Side-chain replacements in a nanobody against an archaeal MJ1316 domain protein

The target is the MJ1316 RNA cyclic group end recognition domain-containing protein from Archaea.

Target sequence: MKEHPLKAILSKIMRGGSDPSEFELAYVHRGAVDDQMIIRVSEIARLGKGSFLLRDGETQIPFHRVLYVLDGKKTLLWRKRQREIA

Starting nanobody, numbered sequentially along the chain: EVQLVESGGGLVQPGGSLTLSCAASGSTSNIVMMAWYRQAPGKKRELVAGIVGDNFLLYMDSVKGRFTISRDNAKNSVYLQMNSLRAEDTAVYYCAARELLPRNYYYWGQGTLVTVSS

The predicted pose of the binder on its target:
């Protein structure tokens, strides 16, 4: 199985010379007003094989629920393909 | 610090079309999302369509295939093309702009009324 591309992108942000708090990530969250949650990459505690864990130690989000990642210059570093969005 | 002005609302028959426009002015450099929301009487405000960054598009399910959001960066404007309008599309439509984190702050226009009625 190939690694989800998002893992490499997030790993680079979290390990590199960048400030993860300047990166925005949105994921699908049913029941929210816009059915999404928006977080900073700095809120990610750990990357797994197919998901990431937030700093609360309990919230685990699969990579396939991520809609997009923006850098601090408002550039889309990664985005879910449009026909994959419900 | 950001002002949003909507236009293009009005009365239209079912099956008709309208184009909504939203012009942004002020300190727009931190805006990462421009969107259209709507609110019908007695209902919660809901996201209709949005554009994040250059071209990440979001649509609510009930408007997919009928509504199209677009942006003209030279005019600091966003548009909502509404086709095949239905009575349930009747609402006040609001332009919204959201800043990049950490602020995550929304700016709102004053709204433009769309009425779809025979």
């Amino acid at each position: 199985m190939k690694e989800h591309p998002l893992k490499a992108i997030l790993s680079k942000i979290m390990r590199g010379g960048s400030d993860p708090s300047e990166f925005e990530l949105a994921y699908v969250h049913r029941g929210a007003v816009d059915d999404q949650m928006i977080i900073r990459v700095s809120e990610i505690a750990r990357l797994g094989k197919g998901s990431f864990l937030l700093r609360d130690g309990e919230t685990q989000i699969p990579f396939h629920r991520v809609l997009y990642v923006l850098d601090g210059k408002k550039t889309l570093l990664w985005r879910k393909r449009q026909r994959e969005i419900a | 610090e950001v002002q949003l002005v909507e236009s293009g609302g009005g009365l239209v028959q079912p099956g008709g079309s309208l184009t909504l426009s939203c012009a942004a002015s002020g300190s727009t450099s931190n805006i990462v999302m421009m969107a259209w929301y709507r609110q019908a009487p007695g209902k919660k405000r809901e996201l209709v369509a949005g554009i994040v960054g250059d071209n990440f598009l979001l649509y609510m399910d009930s408007v997919k295939g009928r509504f199209t959001i677009s942006r003209d960066n030279a005019k600091n404007s966003v548009y909502l093309q509404m086709n095949s309008l239905r009575a349930e599309d009747t609402a006040v439509y609001y332009c919204a702009a959201r800043e990049l984190l950490p602020r995550n702050y929304y700016y709102w226009g004053q709204g433009t009324l769309v009425t779809v009625s025979s």

All structures and binding outcomes described here are computed, not measured.

Q: Does I31L/L100S/Y106N improve predicted recognition of the target? The binder's Ile31 makes a backbone hydrogen bond to target Lys74, its Leu100 rests against target Glu24 and Gly72, and its Tyr106 grazes target Asp34.

A: No, predicted recognition worsens, and the starting design stays. No reliable bound arrangement emerges. Serine may give up useful leucine packing, but the effects of the three replacements cannot be separated.

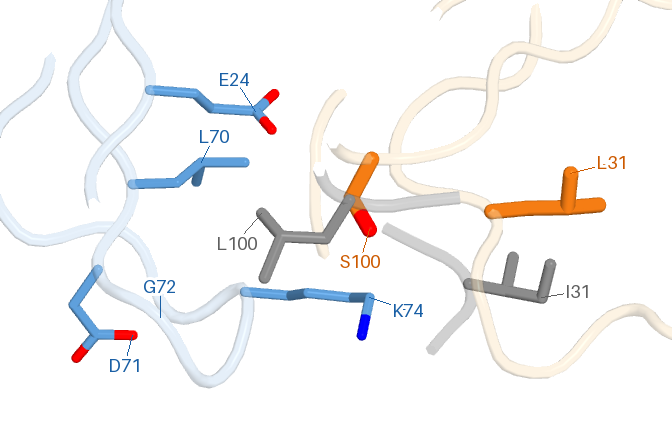
L100S and I31L near target Glu24, Gly72 and Lys74, with old side chains gray, new ones orange and target residues blue. Here and below, any dashes link polar atoms that lie close in one sampled model; a bond that most other predictions lack is treated as absent in the text.

Q: Can the I31V variant, which shortens the CDR1 residue bonded to target Lys74, be expected to out-bind the best design so far?

A: No, it is predicted to tie and is not kept. Val31 makes the same backbone hydrogen bond, which probably has little need of isoleucine's extra carbon.

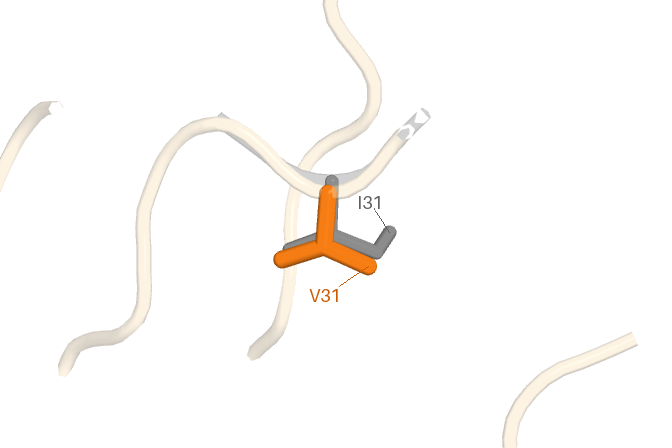
I31V, with no target residue close enough to be drawn.

Q: Would N55D/L57T/L101G be predicted to bind better or worse than the best design so far? In CDR2, Asn55 hydrogen-bonds to target Arg79 and Leu57 brushes target Gln82. In CDR3, Leu101 lies against target Glu24, Ile38, Ile39 and Arg40.

A: Far worse, by prediction, with no dependable model of the complex. Glycine has no side chain to cover the surface under Leu101, a plausible cause, though the other replacements may contribute.

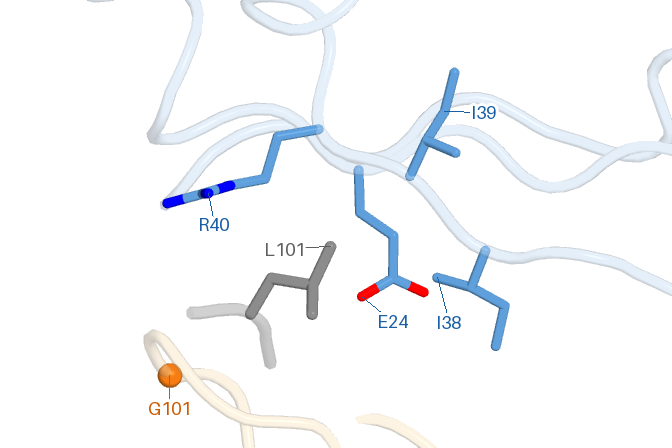
L101G laid onto the earlier design's pose, beside target Glu24, Ile38, Ile39 and Arg40.

Q: I would like to know how N30Q compares in computed affinity with the best design so far. The binder's Asn30 only just reaches target Lys74.

A: Its predicted affinity is a close match, and Asn30 stays. Gln30 meets Lys74 just as lightly, so lengthening this peripheral amide seems to add nothing.

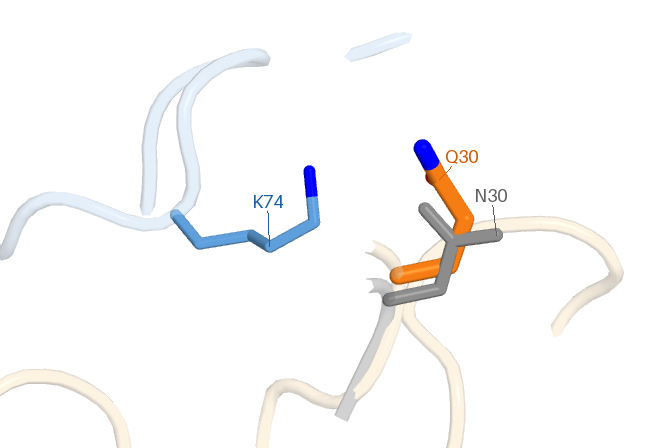
N30Q beside target Lys74.

Q: Would G53P/F56Y/L57N tighten or loosen the modelled grip on the target? The binder's Gly53 skims target Leu70 and Lys74, and its Leu57 skims target Gln82. Its Phe56 packs against target Leu67, Tyr68, Leu76, Arg79 and Ile85.

A: Loosen it greatly, the prediction says, and the binder cannot be placed with confidence. Proline may strain CDR2, while the added polar groups may suit this largely nonpolar patch poorly.

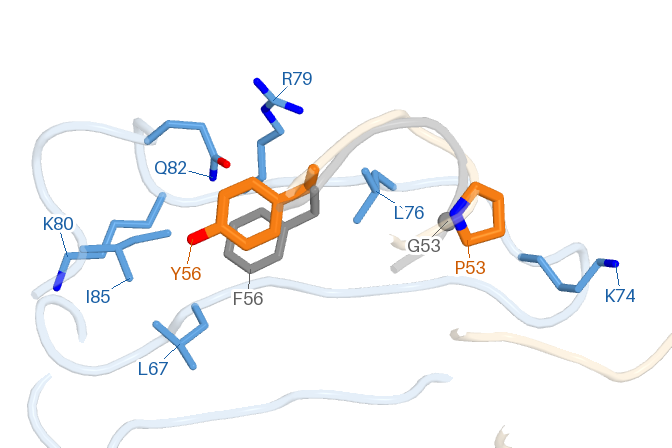
F56Y and G53P laid onto the earlier design's pose, near target Leu67, Leu76, Arg79 and Ile85.

Q: Is N30D/I31Y/N55E predicted to confer improved recognition? The binder's Asn30 and Ile31 meet target Lys74, by a light touch and a backbone hydrogen bond respectively, and its Asn55 bonds to target Arg79.

A: No, computed recognition worsens, and there are no trustworthy contacts to explain why. Acidic side chains near lysine and arginine look attractive, but here they arrive with a bulky tyrosine that may be hard to accommodate.

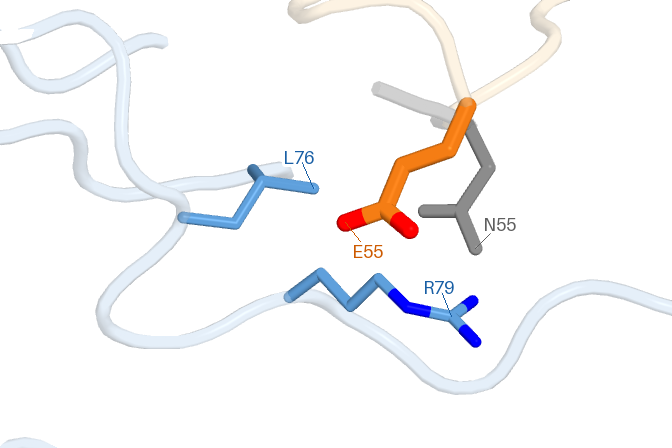
N55E beside target Leu76 and Arg79.

Q: Can R98L be expected to out-bind the best design so far? Arg98, in CDR3, forms a salt bridge with target Glu24 and a hydrogen bond to target Tyr68.

A: No, it is predicted to fall far short, with no convincing placement on the target. Leucine offers neither a charge nor a side-chain hydrogen bond. Because the replacement comes alone, it is good evidence that Arg98 anchors the modelled interface.

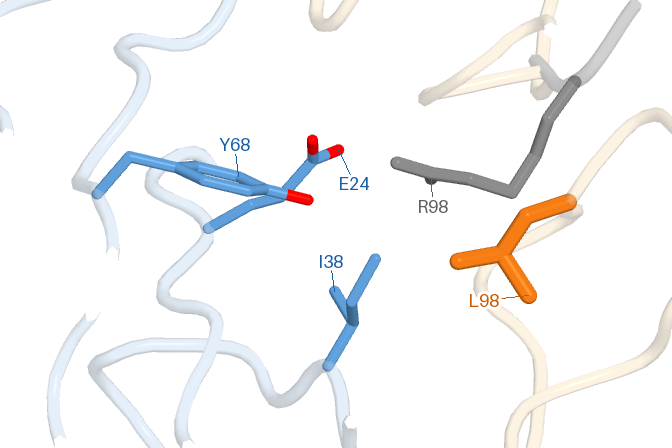
R98L among target Glu24, Ile38 and Tyr68.

Q: Would V32D/N55E/L100H be predicted to bind better or worse? The binder's Val32 sits against target Leu70 and Lys74, its Asn55 bonds to target Arg79, and its Leu100 contacts target Glu24 and Gly72.

A: It is expected to bind far worse than the best design so far, and its position is uncertain. One suspect is Asp32, since pressing a charge against a leucine strips away water with little in return.

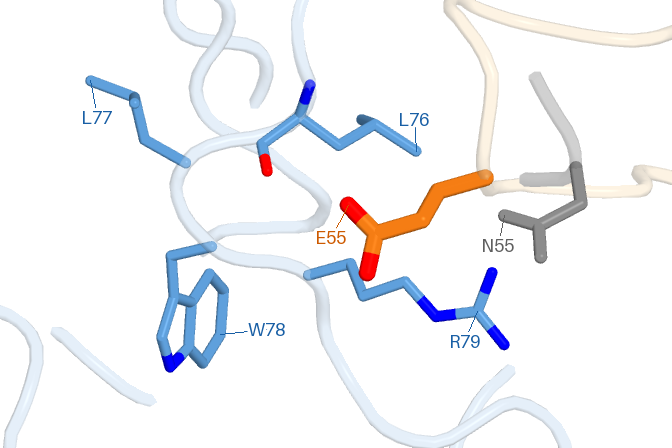
N55E laid onto the earlier design's pose, by target Leu76, Leu77, Trp78 and Arg79.

Q: How does G53V compare in predicted affinity with the best design so far? The binder's Gly53 has only faint contact with target Leu70 and Lys74.

A: It outperforms that design in prediction and takes its place. Val53 packs against target Leu76, probably filling nonpolar space that glycine leaves empty. Binder Phe56 trades target Leu76 for Gln82. The gain comes despite the loss of hydrogen bonds from binder Tyr37 to target Asp34 and from binder Asn55 to target Arg79.

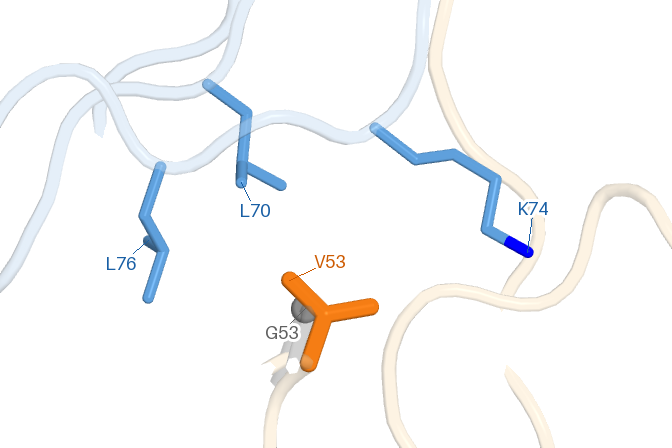
G53V with target Leu70, Lys74 and Leu76.

Q: With Val53 in place, the binder's Asn55 only grazes target Arg79. Would N55D tighten or loosen the modelled grip?

A: Neither, likely: predicted binding is about the same, and Asn55 stays. Asp55 also hardly reaches Arg79, suggesting that an opposite charge earns little without close contact.

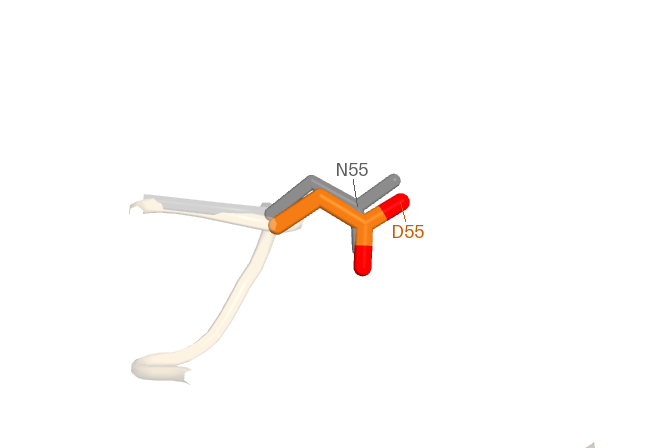
N55D, with no target residue near enough to be shown.

Q: Does L58W improve predicted recognition of the target? Leu58, in CDR2, leans on target Leu67.

A: No, modelled recognition worsens. Trp58 instead meets target Gln36, Tyr68 and Ile85. Binder Val52 gains target Leu70 and binder Asn55 gains a backbone hydrogen bond to target Arg79, while binder Phe56 loses target Gln82. These contacts do not readily explain the decline.

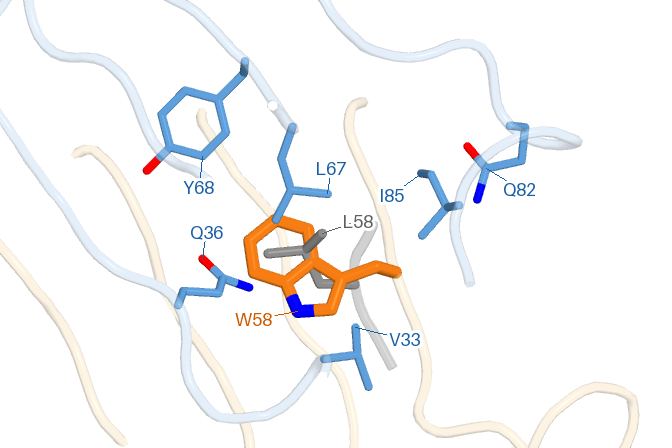
L58W amid target Gln36, Leu67, Tyr68, Gln82 and Ile85.

Q: Can N104W be expected to out-bind the best design so far? Asn104, in CDR3, lightly touches target Ile38.

A: No, its predicted binding falls short. Trp104 packs against Ile38, and binder Asn55 regains a hydrogen bond to target Arg79, so the contacts leave the result unexplained. Touching more of the target does not guarantee a better design.

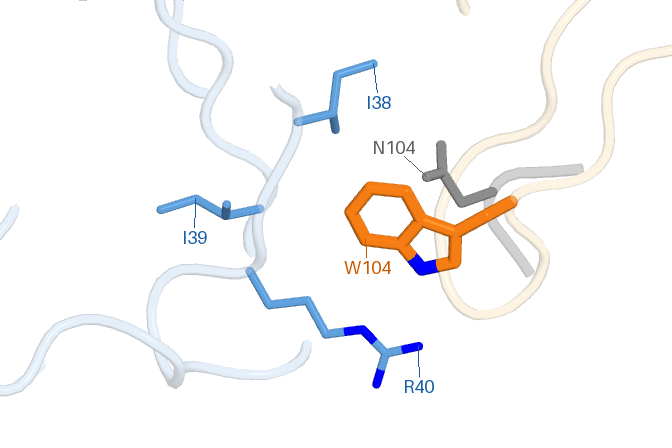
N104W next to target Ile38, Ile39 and Arg40.

Q: Would V53M/L101Q/N104L be expected to bind better or worse? The binder's Val53 rests on target Leu76, its Leu101 lies on target Glu24 and Arg40, and its Asn104 brushes target Ile38.

A: Worse than the best design so far, as computed. Met53 reaches target Lys74 and Leu76, Leu104 settles against Ile38, and binder Asn55 bonds to target Arg79. Gln101, however, keeps only a glancing contact with Arg40, and the lost leucine packing may outweigh those gains.

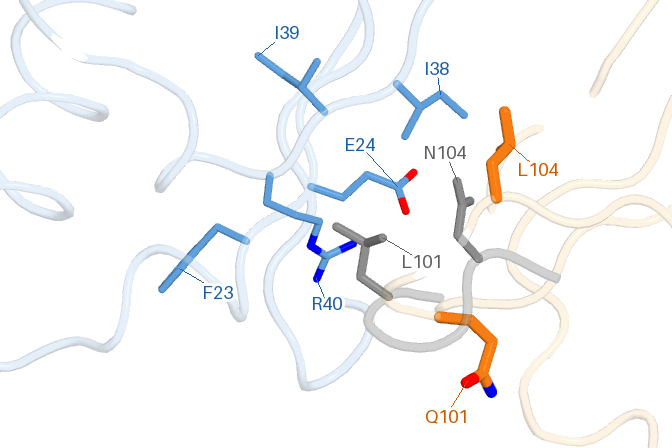
L101Q and N104L near target Phe23, Glu24, Ile38 and Arg40.

Q: I would like to know how F56A/L58R/R98K compares in computed affinity with the best design so far. The binder's Phe56 contacts target Leu67, Tyr68, Arg79, Lys80 and Gln82, and its Leu58 shares Leu67. Its Arg98 engages target Glu24, Ile38 and Tyr68.

A: Predicted affinity falls far short, with no reliable complex. Lysine keeps the charge but lacks arginine's broad hydrogen-bonding tip, so it may fail to hold Glu24 and Tyr68 together. The CDR2 replacements could also be responsible.

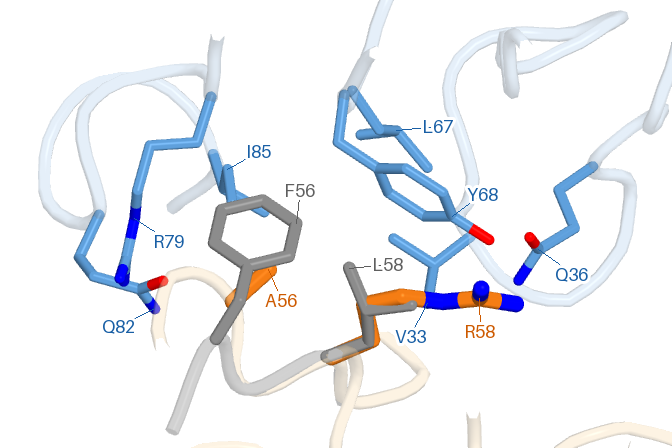
F56A and L58R laid onto the earlier design's pose, near target Gln36, Leu67, Tyr68 and Arg79.

Q: Would S29R/R98L/L100F tighten or loosen the modelled grip? The binder's Ser29 has a backbone hydrogen bond to target Lys74, its Arg98 holds target Glu24, Ile38 and Tyr68, and its Leu100 now lies against target Leu70 and Gly72.

A: The predicted grip loosens sharply, leaving no well-defined pose. R98L is very damaging alone, so it could account for this without the other two replacements.

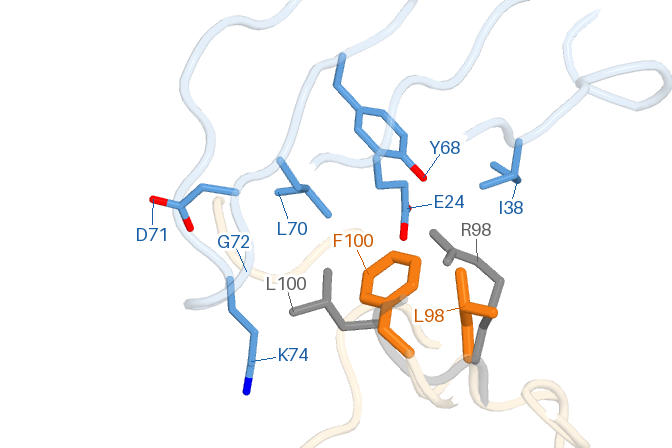
L100F and R98L laid onto the earlier design's pose, with target Glu24, Tyr68, Leu70 and Gly72.

Q: Is S29Q/N55E/F56V expected to confer improved recognition? The binder's Ser29 bonds to target Lys74, its Asn55 skims target Arg79, and its Phe56 spreads across target Leu67, Tyr68, Arg79, Lys80 and Gln82.

A: Yes, predicted recognition improves, and all three are carried forward. Gln29 keeps the backbone bond. Glu55 packs against target Leu76 and makes a backbone hydrogen bond to Arg79, while Val56 contacts just Arg79. Binder Val53 and Leu57 gain packing on target Leu70 and Gln82 respectively, and binder Lys64 bonds to the backbone of target Ala86. A smaller residue 56 may let CDR2 settle closer, though no variant isolates that effect.

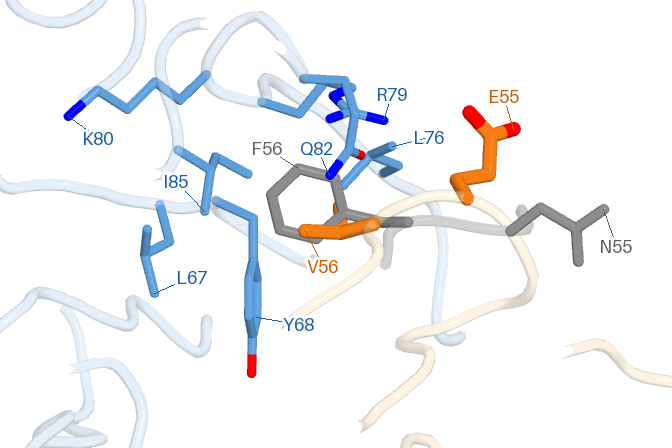
F56V and N55E with target Leu67, Tyr68, Leu76, Arg79 and Gln82.

Q: Is V32D/E55W/P102E predicted to out-bind the best design so far? The binder's Val32 contacts target Leu70 and Lys74, its Glu55 meets target Leu76 and Arg79, and its Pro102 grazes target Arg40.

A: No, it is expected to fall far short, and no credible complex emerges. Both variants containing V32D fare very poorly, which suggests that a charge is unwelcome there, although neither tests it alone.

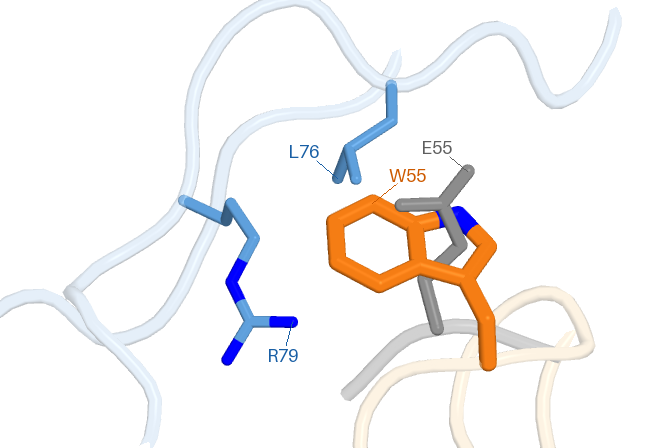
E55W laid onto the earlier design's pose, beside target Leu76 and Arg79.

Q: Would T28Y/E55D/R98E be expected to bind better or worse? The binder's Thr28 has no lasting target contact, its Glu55 meets target Leu76 and Arg79, and its Arg98 engages target Glu24, Ile38 and Tyr68.

A: Far worse in prediction, with the bound position unresolved. The likeliest cause is the charge reversal at 98, which would turn attraction to Glu24 into repulsion.

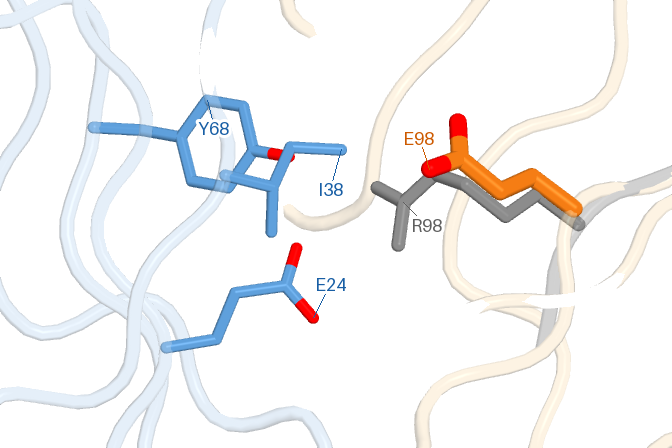
R98E laid onto the earlier design's pose, among target Glu24, Ile38 and Tyr68.

Q: How does Q29S/L100P/P102S compare in computed affinity with the best design so far? The binder's Gln29 bonds to target Lys74, its Leu100 rests on target Glu24 and Gly72, and its Pro102 brushes target Arg40.

A: It is predicted to outperform that design and is kept. Ser29 retains the backbone bond, Pro100 packs against target Gly72 and Lys74, and Ser102 grazes Glu24. Binder Leu101 exchanges target Ile38 and Ile39 for Glu22 and Phe23, binder Leu58 gains target Ile85, and binder Val32 loses target Leu70. Moving the proline may reshape CDR3 and seat Leu101 better, but the credit belongs to the set.

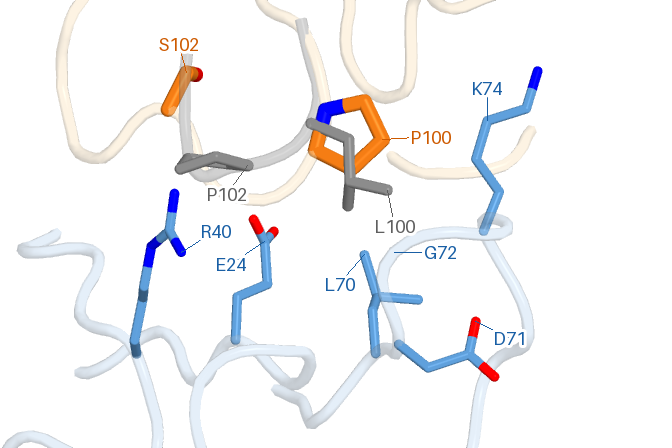
L100P and P102S near target Glu24, Arg40, Gly72 and Lys74.

The best design overall carries G53V/N55E/F56V/L100P/P102S. It is predicted to bind far better than the start, with a confidently modelled interface.

Its sequence is: EVQLVESGGGLVQPGGSLTLSCAASGSTSNIVMMAWYRQAPGKKRELVAGIVVDEVLLYMDSVKGRFTISRDNAKNSVYLQMNSLRAEDTAVYYCAAREPLSRNYYYWGQGTLVTVSS

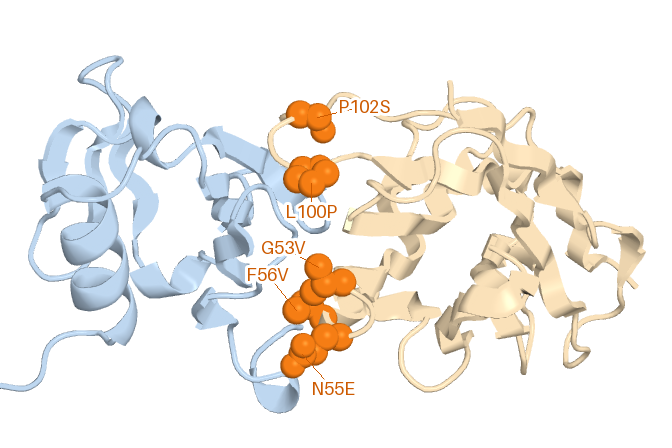
The whole final complex, with the target pale blue, the binder pale orange and the side chains that differ from the start as orange spheres.

For this target, the predictions most clearly favor arginine at binder position 98, where it pairs with target Glu24 and hydrogen-bonds to target Tyr68. Every variant replacing it fares far worse. They also appear to favor leucine at 101, lying across target Glu22 to Glu24 and Arg40, flanked by the combination of Pro100 and Ser102.

In CDR2, they favor a compact nonpolar valine at 53 against target Leu70, Lys74 and Leu76, with Glu55 and Val56 together beside target Arg79. CDR1 holds target Lys74 through backbone hydrogen bonds, tolerating serine or glutamine at 29 and isoleucine or valine at 31, while binder Val32 adds packing. Framework Lys64 bonds to the backbone at the target's end, and binder Arg103 pairs with target Glu43, though neither is tested by replacement.

The predictions argue against tryptophan at binder positions 58 and 104, even though it adds contacts. Less firmly, because the evidence comes from combined replacements, they disfavor aspartate at 32 and glycine or glutamine at 101.